Researcher: The target is bacteriohemerythrin from Cohaesibacter.

Target sequence: MTLIEWEEGRHLVGVDEMDSVHQEFTLIVNRLGETQDPSIFKSLFIQLLEHTQEHFALEDQLMEETGFRGFEDHREEHERVLKQMNYINEKVQAGNLDFGRAFVEDLPRWFDLHADTMDNALAVHLKAAPEADSFAV

Starting nanobody, numbered sequentially along the chain: EVQLVESGGGLVQPGGSLTLSCAASGFTVSDYVMAWYRQAPGKKRELVAGVFYSGRLSYMDSVKGRFTISRDNAKNSVYLQMNSLRAEDTAVYYCAAGKGLTIIFDYWGQGTLVTVSS

Predicted structure:
Amino acid sequence: MTLIEWEEGRHLVGVDEMDSVHQEFTLIVNRLGETQDPSIFKSLFIQLLEHTQEHFALEDQLMEETGFRGFEDHREEHERVLKQMNYINEKVQAGNLDFGRAFVEDLPRWFDLHADTMDNALAVHLKAAPEADSFAV
Amino acid sequence: EVQLVESGGGLVQPGGSLTLSCAASGFTVSDYVMAWYRQAPGKKRELVAGVFYSGRLSYMDSVKGRFTISRDNAKNSVYLQMNSLRAEDTAVYYCAAGKGLTIIFDYWGQGTLVTVSS
Repeated sequence: MTLIEWEEGRHLVGVDEMDSVHQEFTLIVNRLGETQDPSIFKSLFIQLLEHTQEHFALEDQLMEETGFRGFEDHREEHERVLKQMNYINEKVQAGNLDFGRAFVEDLPRWFDLHADTMDNALAVHLKAAPEADSFAV
Repeated sequence: EVQLVESGGGLVQPGGSLTLSCAASGFTVSDYVMAWYRQAPGKKRELVAGVFYSGRLSYMDSVKGRFTISRDNAKNSVYLQMNSLRAEDTAVYYCAAGKGLTIIFDYWGQGTLVTVSS
């Protein structure tokens, strides 16, 4: 089942690096929603976890380097998600896919909210001209 | 203040049934992922059942078909119906709530003891 229908007018935040990792995220999530094979699901869940680690590391670095005022709240959400993803991965690799599928089915709602709020705020901050004060929101 | 208060625990014979209740205050249960955890003596706390944003109900393997999680928005409460209880179900049961994408929860109740013994 396709879990996230990518829509440029809705999903793009306007920063190329963020938009790329968001598109890759949706592809992995949709693959997880489509597969019925437990072995493929396990492998894709690891891929999701690794991609998310890299994705959040990119955003955290951008926030830190540019002095983004919302950095602490955004980073805390990233840490929370990764902690949850690691816990679920343990269950998935031990053979309980039910919690893994539930987690994956909740990801679209989280992604839409997170992208529309926290990532959009970061994207607006990053798009401020390089001549702008680093304290821009 | 966010509070979760469990009730309904007690002593029950193998094969019996119990209904656990979790009354929430300080937030609306429909805005949260709600779950039941349990912890037996000397064991790690384990996720028993959850109701997620998608509406999906998920259960640990050993309780599938015997336990049912449900949510009552009008009473701001979550329930765990436990049927066909076994000795290994003996544990303190905790209600948990988490905001956002969560299965590691921000808020926990005090726990209610379920003892399954003949």

Modeller: All structures and changes in binding here come from computation, not experiment.

Researcher: The first round changes the binder's Y to R at position 53, in CDR2. What happens?

Modeller: The starting design has no reliable placement on the target, so Y53's contacts are unknown. Predicted affinity falls, and the start remains the parent, the design each round builds on. The variant's placement is also uncertain, leaving the loss unexplained.

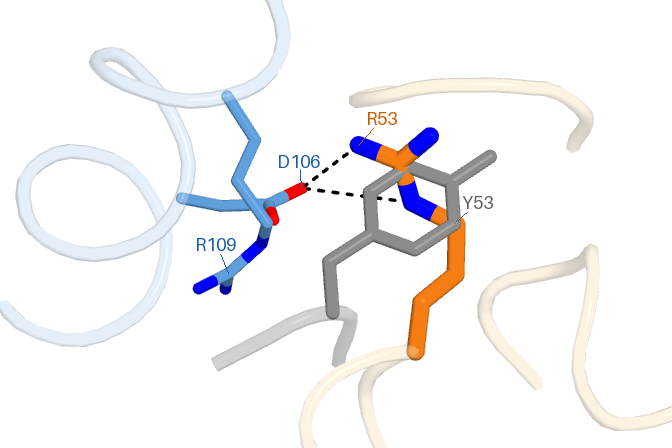
Y to R at position 53, with the old side chain gray, the new one orange, and target D106 and R109 blue. These views use one predicted model apiece and draw its polar contacts as dashes; the discussion ignores those that don't recur across predictions.

Researcher: What about Y to N at position 59, in CDR2, with I to F at position 104, in CDR3?

Modeller: Neither original residue has known partners. The pair is predicted to be deleterious and is dropped. With two substitutions and no dependable pose, I can't say which is responsible.

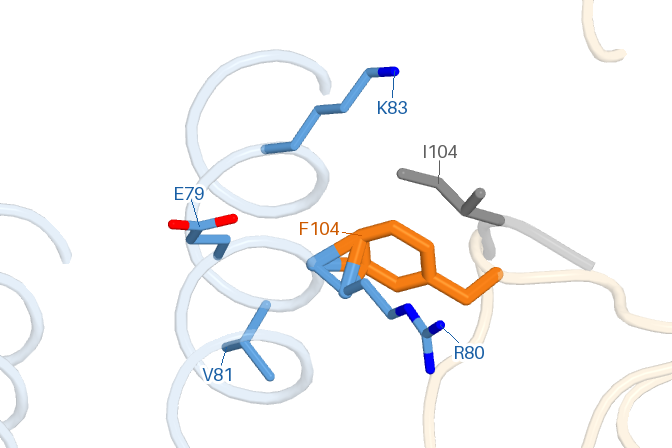
I to F at position 104, with the old binder overlaid on the new pose, near target E79, R80, V81 and K83.

Researcher: And I to M at position 104, alone?

Modeller: I104's contacts are still undefined. Predicted affinity holds about level, so the parent stays. Methionine keeps the position hydrophobic, which may be why, but the pose is unresolved.

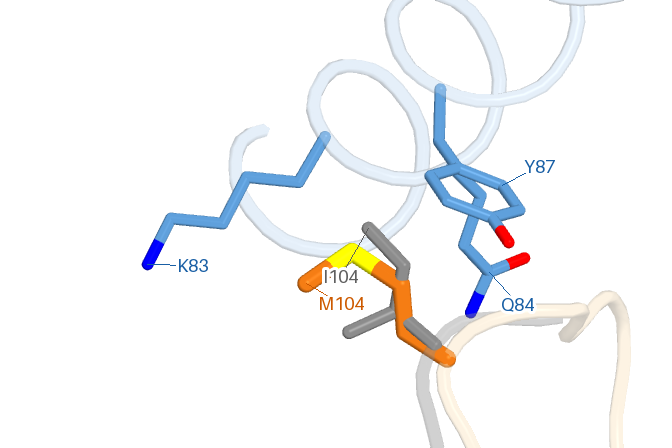
I to M at position 104, beside target K83, Q84 and Y87.

Researcher: How does T to S at position 102, also in CDR3, fare?

Modeller: T102 has no assignable contacts. The substitution is predicted to be neutral and isn't kept. S102 makes a backbone hydrogen bond with target Q84. Both side chains carry a hydroxyl, and threonine's extra methyl seems to matter little here.

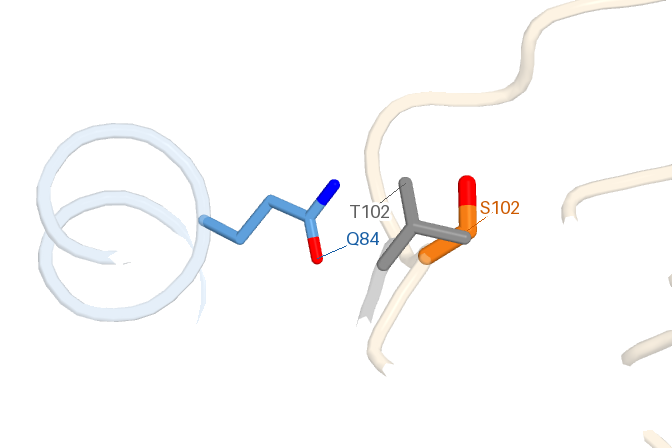
T to S at position 102, with target Q84.

Researcher: In CDR2, what does R to T at position 56 do?

Modeller: What R56 touches in this parent is unclear. The modelled interaction gets weaker, so arginine stays. Losing its charge or reach could matter, but there is no trustworthy pose to check that against.

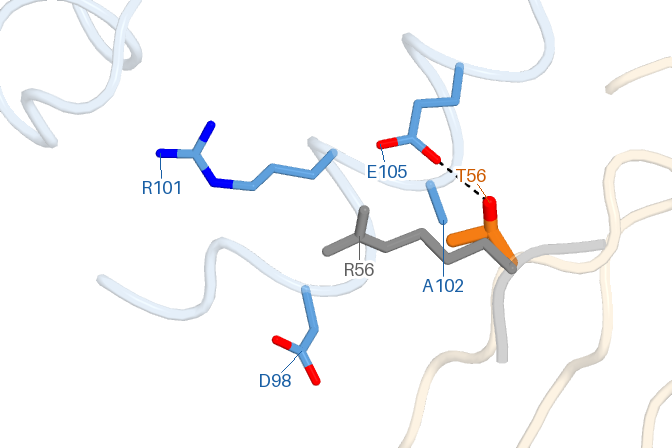
R to T at position 56, near target D98, R101, A102 and E105.

Researcher: And L to Y at position 101, in CDR3?

Modeller: The binder's L101 can't be placed either. Tyrosine is predicted to destabilize the complex and is discarded. A larger, more polar side chain may fit poorly, though that is only a chemical guess.

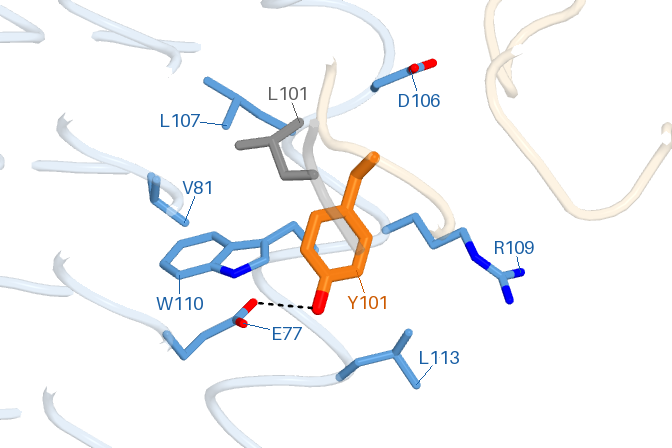
L to Y at position 101, among target residues including V81, D106, L107 and W110.

Researcher: What of S to L at position 54, in CDR2?

Modeller: S54 has no established partners. The variant is expected to be a weaker binder, so serine remains. Leucine adds bulk and removes a hydroxyl; the uncertain structure can't distinguish those effects.

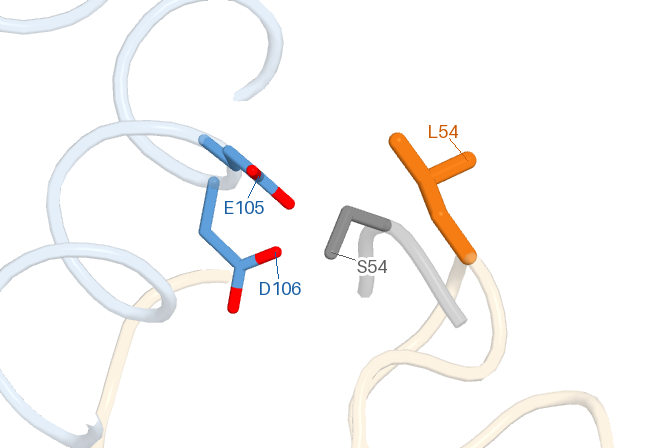
S to L at position 54, beside target E105 and D106.

Researcher: Suppose R to S at position 56 comes with I to L at position 103, in CDR3.

Modeller: The old contacts are again unknown. Together the substitutions lower predicted affinity, and neither is carried forward. No reliable pose emerges, and this round can't separate their contributions.

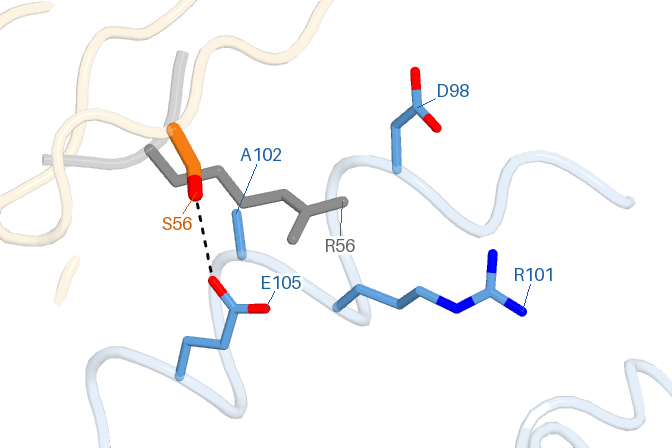
R to S at position 56, with target D98, R101, A102 and E105.

Researcher: How about Y to V at position 53?

Modeller: Y53's surroundings remain undefined. The modelled interaction is essentially unchanged, and the parent stays. Valine can't be placed with confidence, but the result suggests this parent doesn't depend on the aromatic ring.

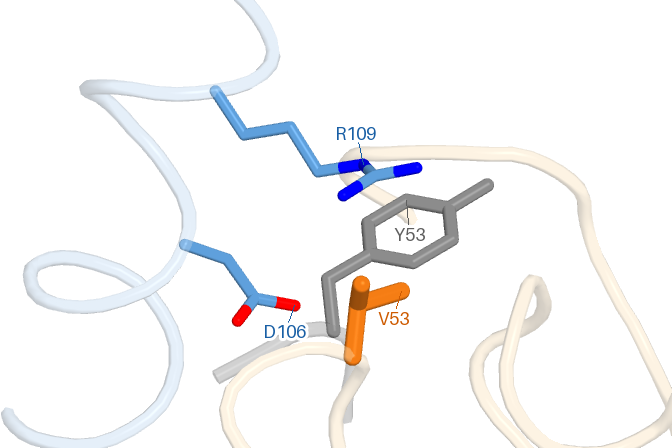
Y to V at position 53, near target D106 and R109.

Researcher: What comes of S to A at position 58, in CDR2?

Modeller: S58's contacts can't be assigned. Predicted affinity rises sharply, and this variant becomes the parent. It has a defined pose, with A58 nestled against target D98 and F99. The substitution removes just a hydroxyl, so a small nonpolar group probably suits the spot beside F99 better than a polar one that is costly to bury.

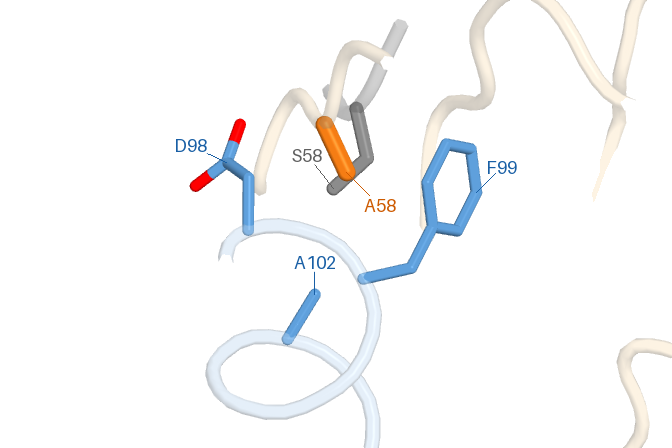
S to A at position 58, with target D98, F99 and A102.

Researcher: From that parent, what about A to G at position 58?

Modeller: A58 rests against target D98 and F99. Glycine is predicted to destabilize the complex greatly, so alanine stays. G58 only grazes those residues. The binder's R56 loses its salt bridge to target D98, and its M60 loses contact with target N96 and F99. New contacts, from binder Y53 and S54 to target D106 and from R56 to target R101, don't compensate. Alanine's methyl likely fills a space that glycine leaves empty, without serine's polarity.

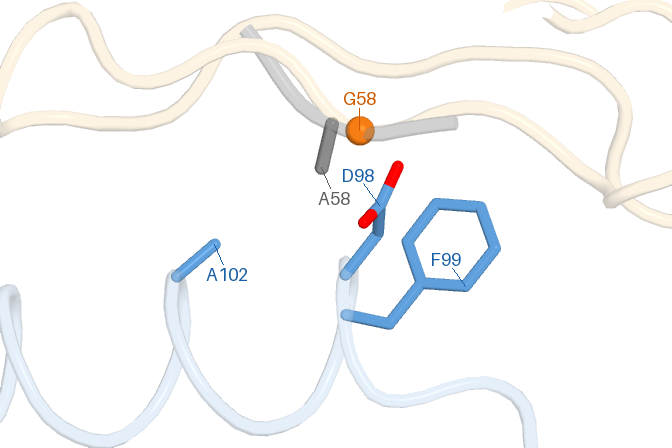
A to G at position 58, with target D98, F99 and A102.

Researcher: And I to L at position 103, on its own?

Modeller: I103 makes a backbone hydrogen bond with target Q84 and lies against Y87 and I88. With leucine the modelled interaction gets weaker, and the parent stands. L103 still touches target Y87 and I88 and also reaches F99, but the hydrogen bond is gone. Isoleucine branches closer to the backbone, which may hold the loop in the shape that bond needs.

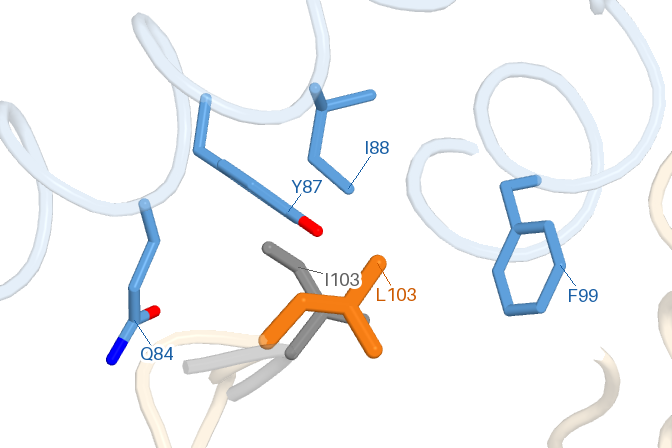
I to L at position 103, among target Q84, Y87, I88 and F99.

Researcher: What does Y to R at position 53 do with A58 present?

Modeller: Here Y53 leans on target R109. The substitution is predicted to be deleterious, as it was in the starting design, and is dropped. R53 puts a positive charge close to that target arginine, so repulsion is the likely cause.

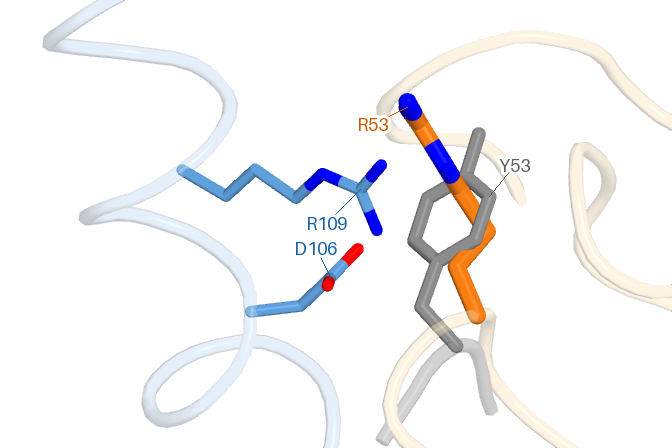
Y to R at position 53, beside target D106 and R109.

Researcher: And Y to L at position 53?

Modeller: It replaces the same tyrosine, lying against target R109. This variant is expected to be a stronger binder and becomes the parent. L53 instead sits against target D106 and forms a backbone hydrogen bond with it. Binder S54 gains its own backbone hydrogen bond to D106 and touches target E105, while binder F52 meets target F103. Binder D61 loses its contacts with target N96.

Leucine may let CDR2 settle more closely onto the helix. Valine was predicted to be neutral, albeit in an earlier parent, so shape may count as well as hydrophobicity.

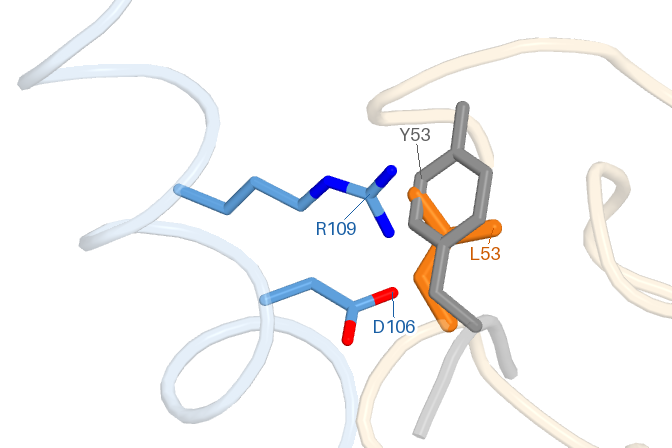
Y to L at position 53, beside target D106 and R109.

Researcher: What about V to I at position 33, in CDR1, together with R to S at position 56?

Modeller: V33 only brushes target D106. R56 forms salt bridges with target D98 and E105 and lies against A102 and E105, but is also near the target's positive R101. The pair is predicted to stabilize the complex, and both substitutions are kept.

I33 still has only marginal contact with D106, while S56 touches A102 and hydrogen-bonds to E105. Elsewhere, binder D31 gains a salt bridge to target R109, and binder T102 a hydrogen bond to target R80. Binder M60 loses contact with target N96, and binder L101 with target V81 and L107.

Serine may relieve repulsion while keeping a polar contact, or isoleucine may shift the loops. Neither can take the credit alone. In the starting design, predicted affinity fell with T56, and with S56 alongside L103, so any benefit from removing arginine would depend on context.

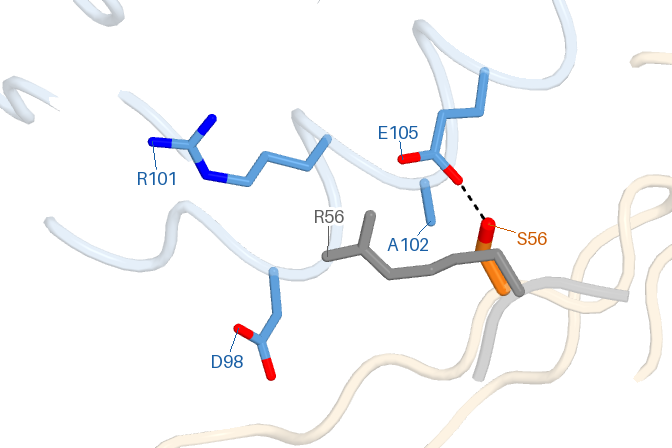
R to S at position 56, near target D98, R101, A102 and E105.

Researcher: Which design comes out best overall?

Modeller: The one combining V to I at position 33, Y to L at position 53, R to S at position 56 and S to A at position 58. Its predicted affinity is far above the start's, and its interface is modelled with confidence.

Its sequence: EVQLVESGGGLVQPGGSLTLSCAASGFTVSDYIMAWYRQAPGKKRELVAGVFLSGSLAYMDSVKGRFTISRDNAKNSVYLQMNSLRAEDTAVYYCAAGKGLTIIFDYWGQGTLVTVSS

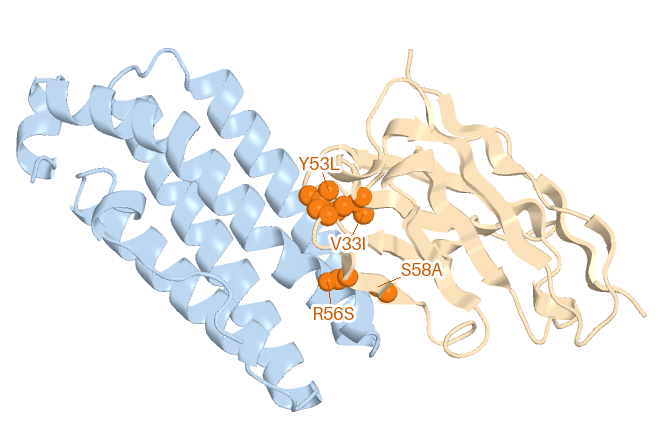
The whole final complex, with the target pale blue, the binder pale orange and side chains that differ from the start as orange spheres.

Researcher: So what does this target want from a binder?

Modeller: The predictions favor close hydrophobic packing on its helices, secured by backbone hydrogen bonds. The clearest preference is for alanine at binder position 58, which joins L47, F52 and M60 around target F99. Also in CDR2, leucine at 53 and a small polar serine at 54 engage target D106. Serine at 56 reaches target E105, but is supported only in combination with I33.

In CDR3, the favored side chains are aliphatic: leucine at 101 against target F103 and W110, and isoleucines at 103 and 104 against target Q84 and Y87. Salt bridges from binder D31 to target R109 and binder K64 to target D98 add to the modelled interface, though no round tests them.

The predictions argue against glycine or serine at 58, a positive charge at 53 beside target R109, and leucine at 103. With less structural support, they also disfavor leucine at 54, threonine at 56 and tyrosine at 101.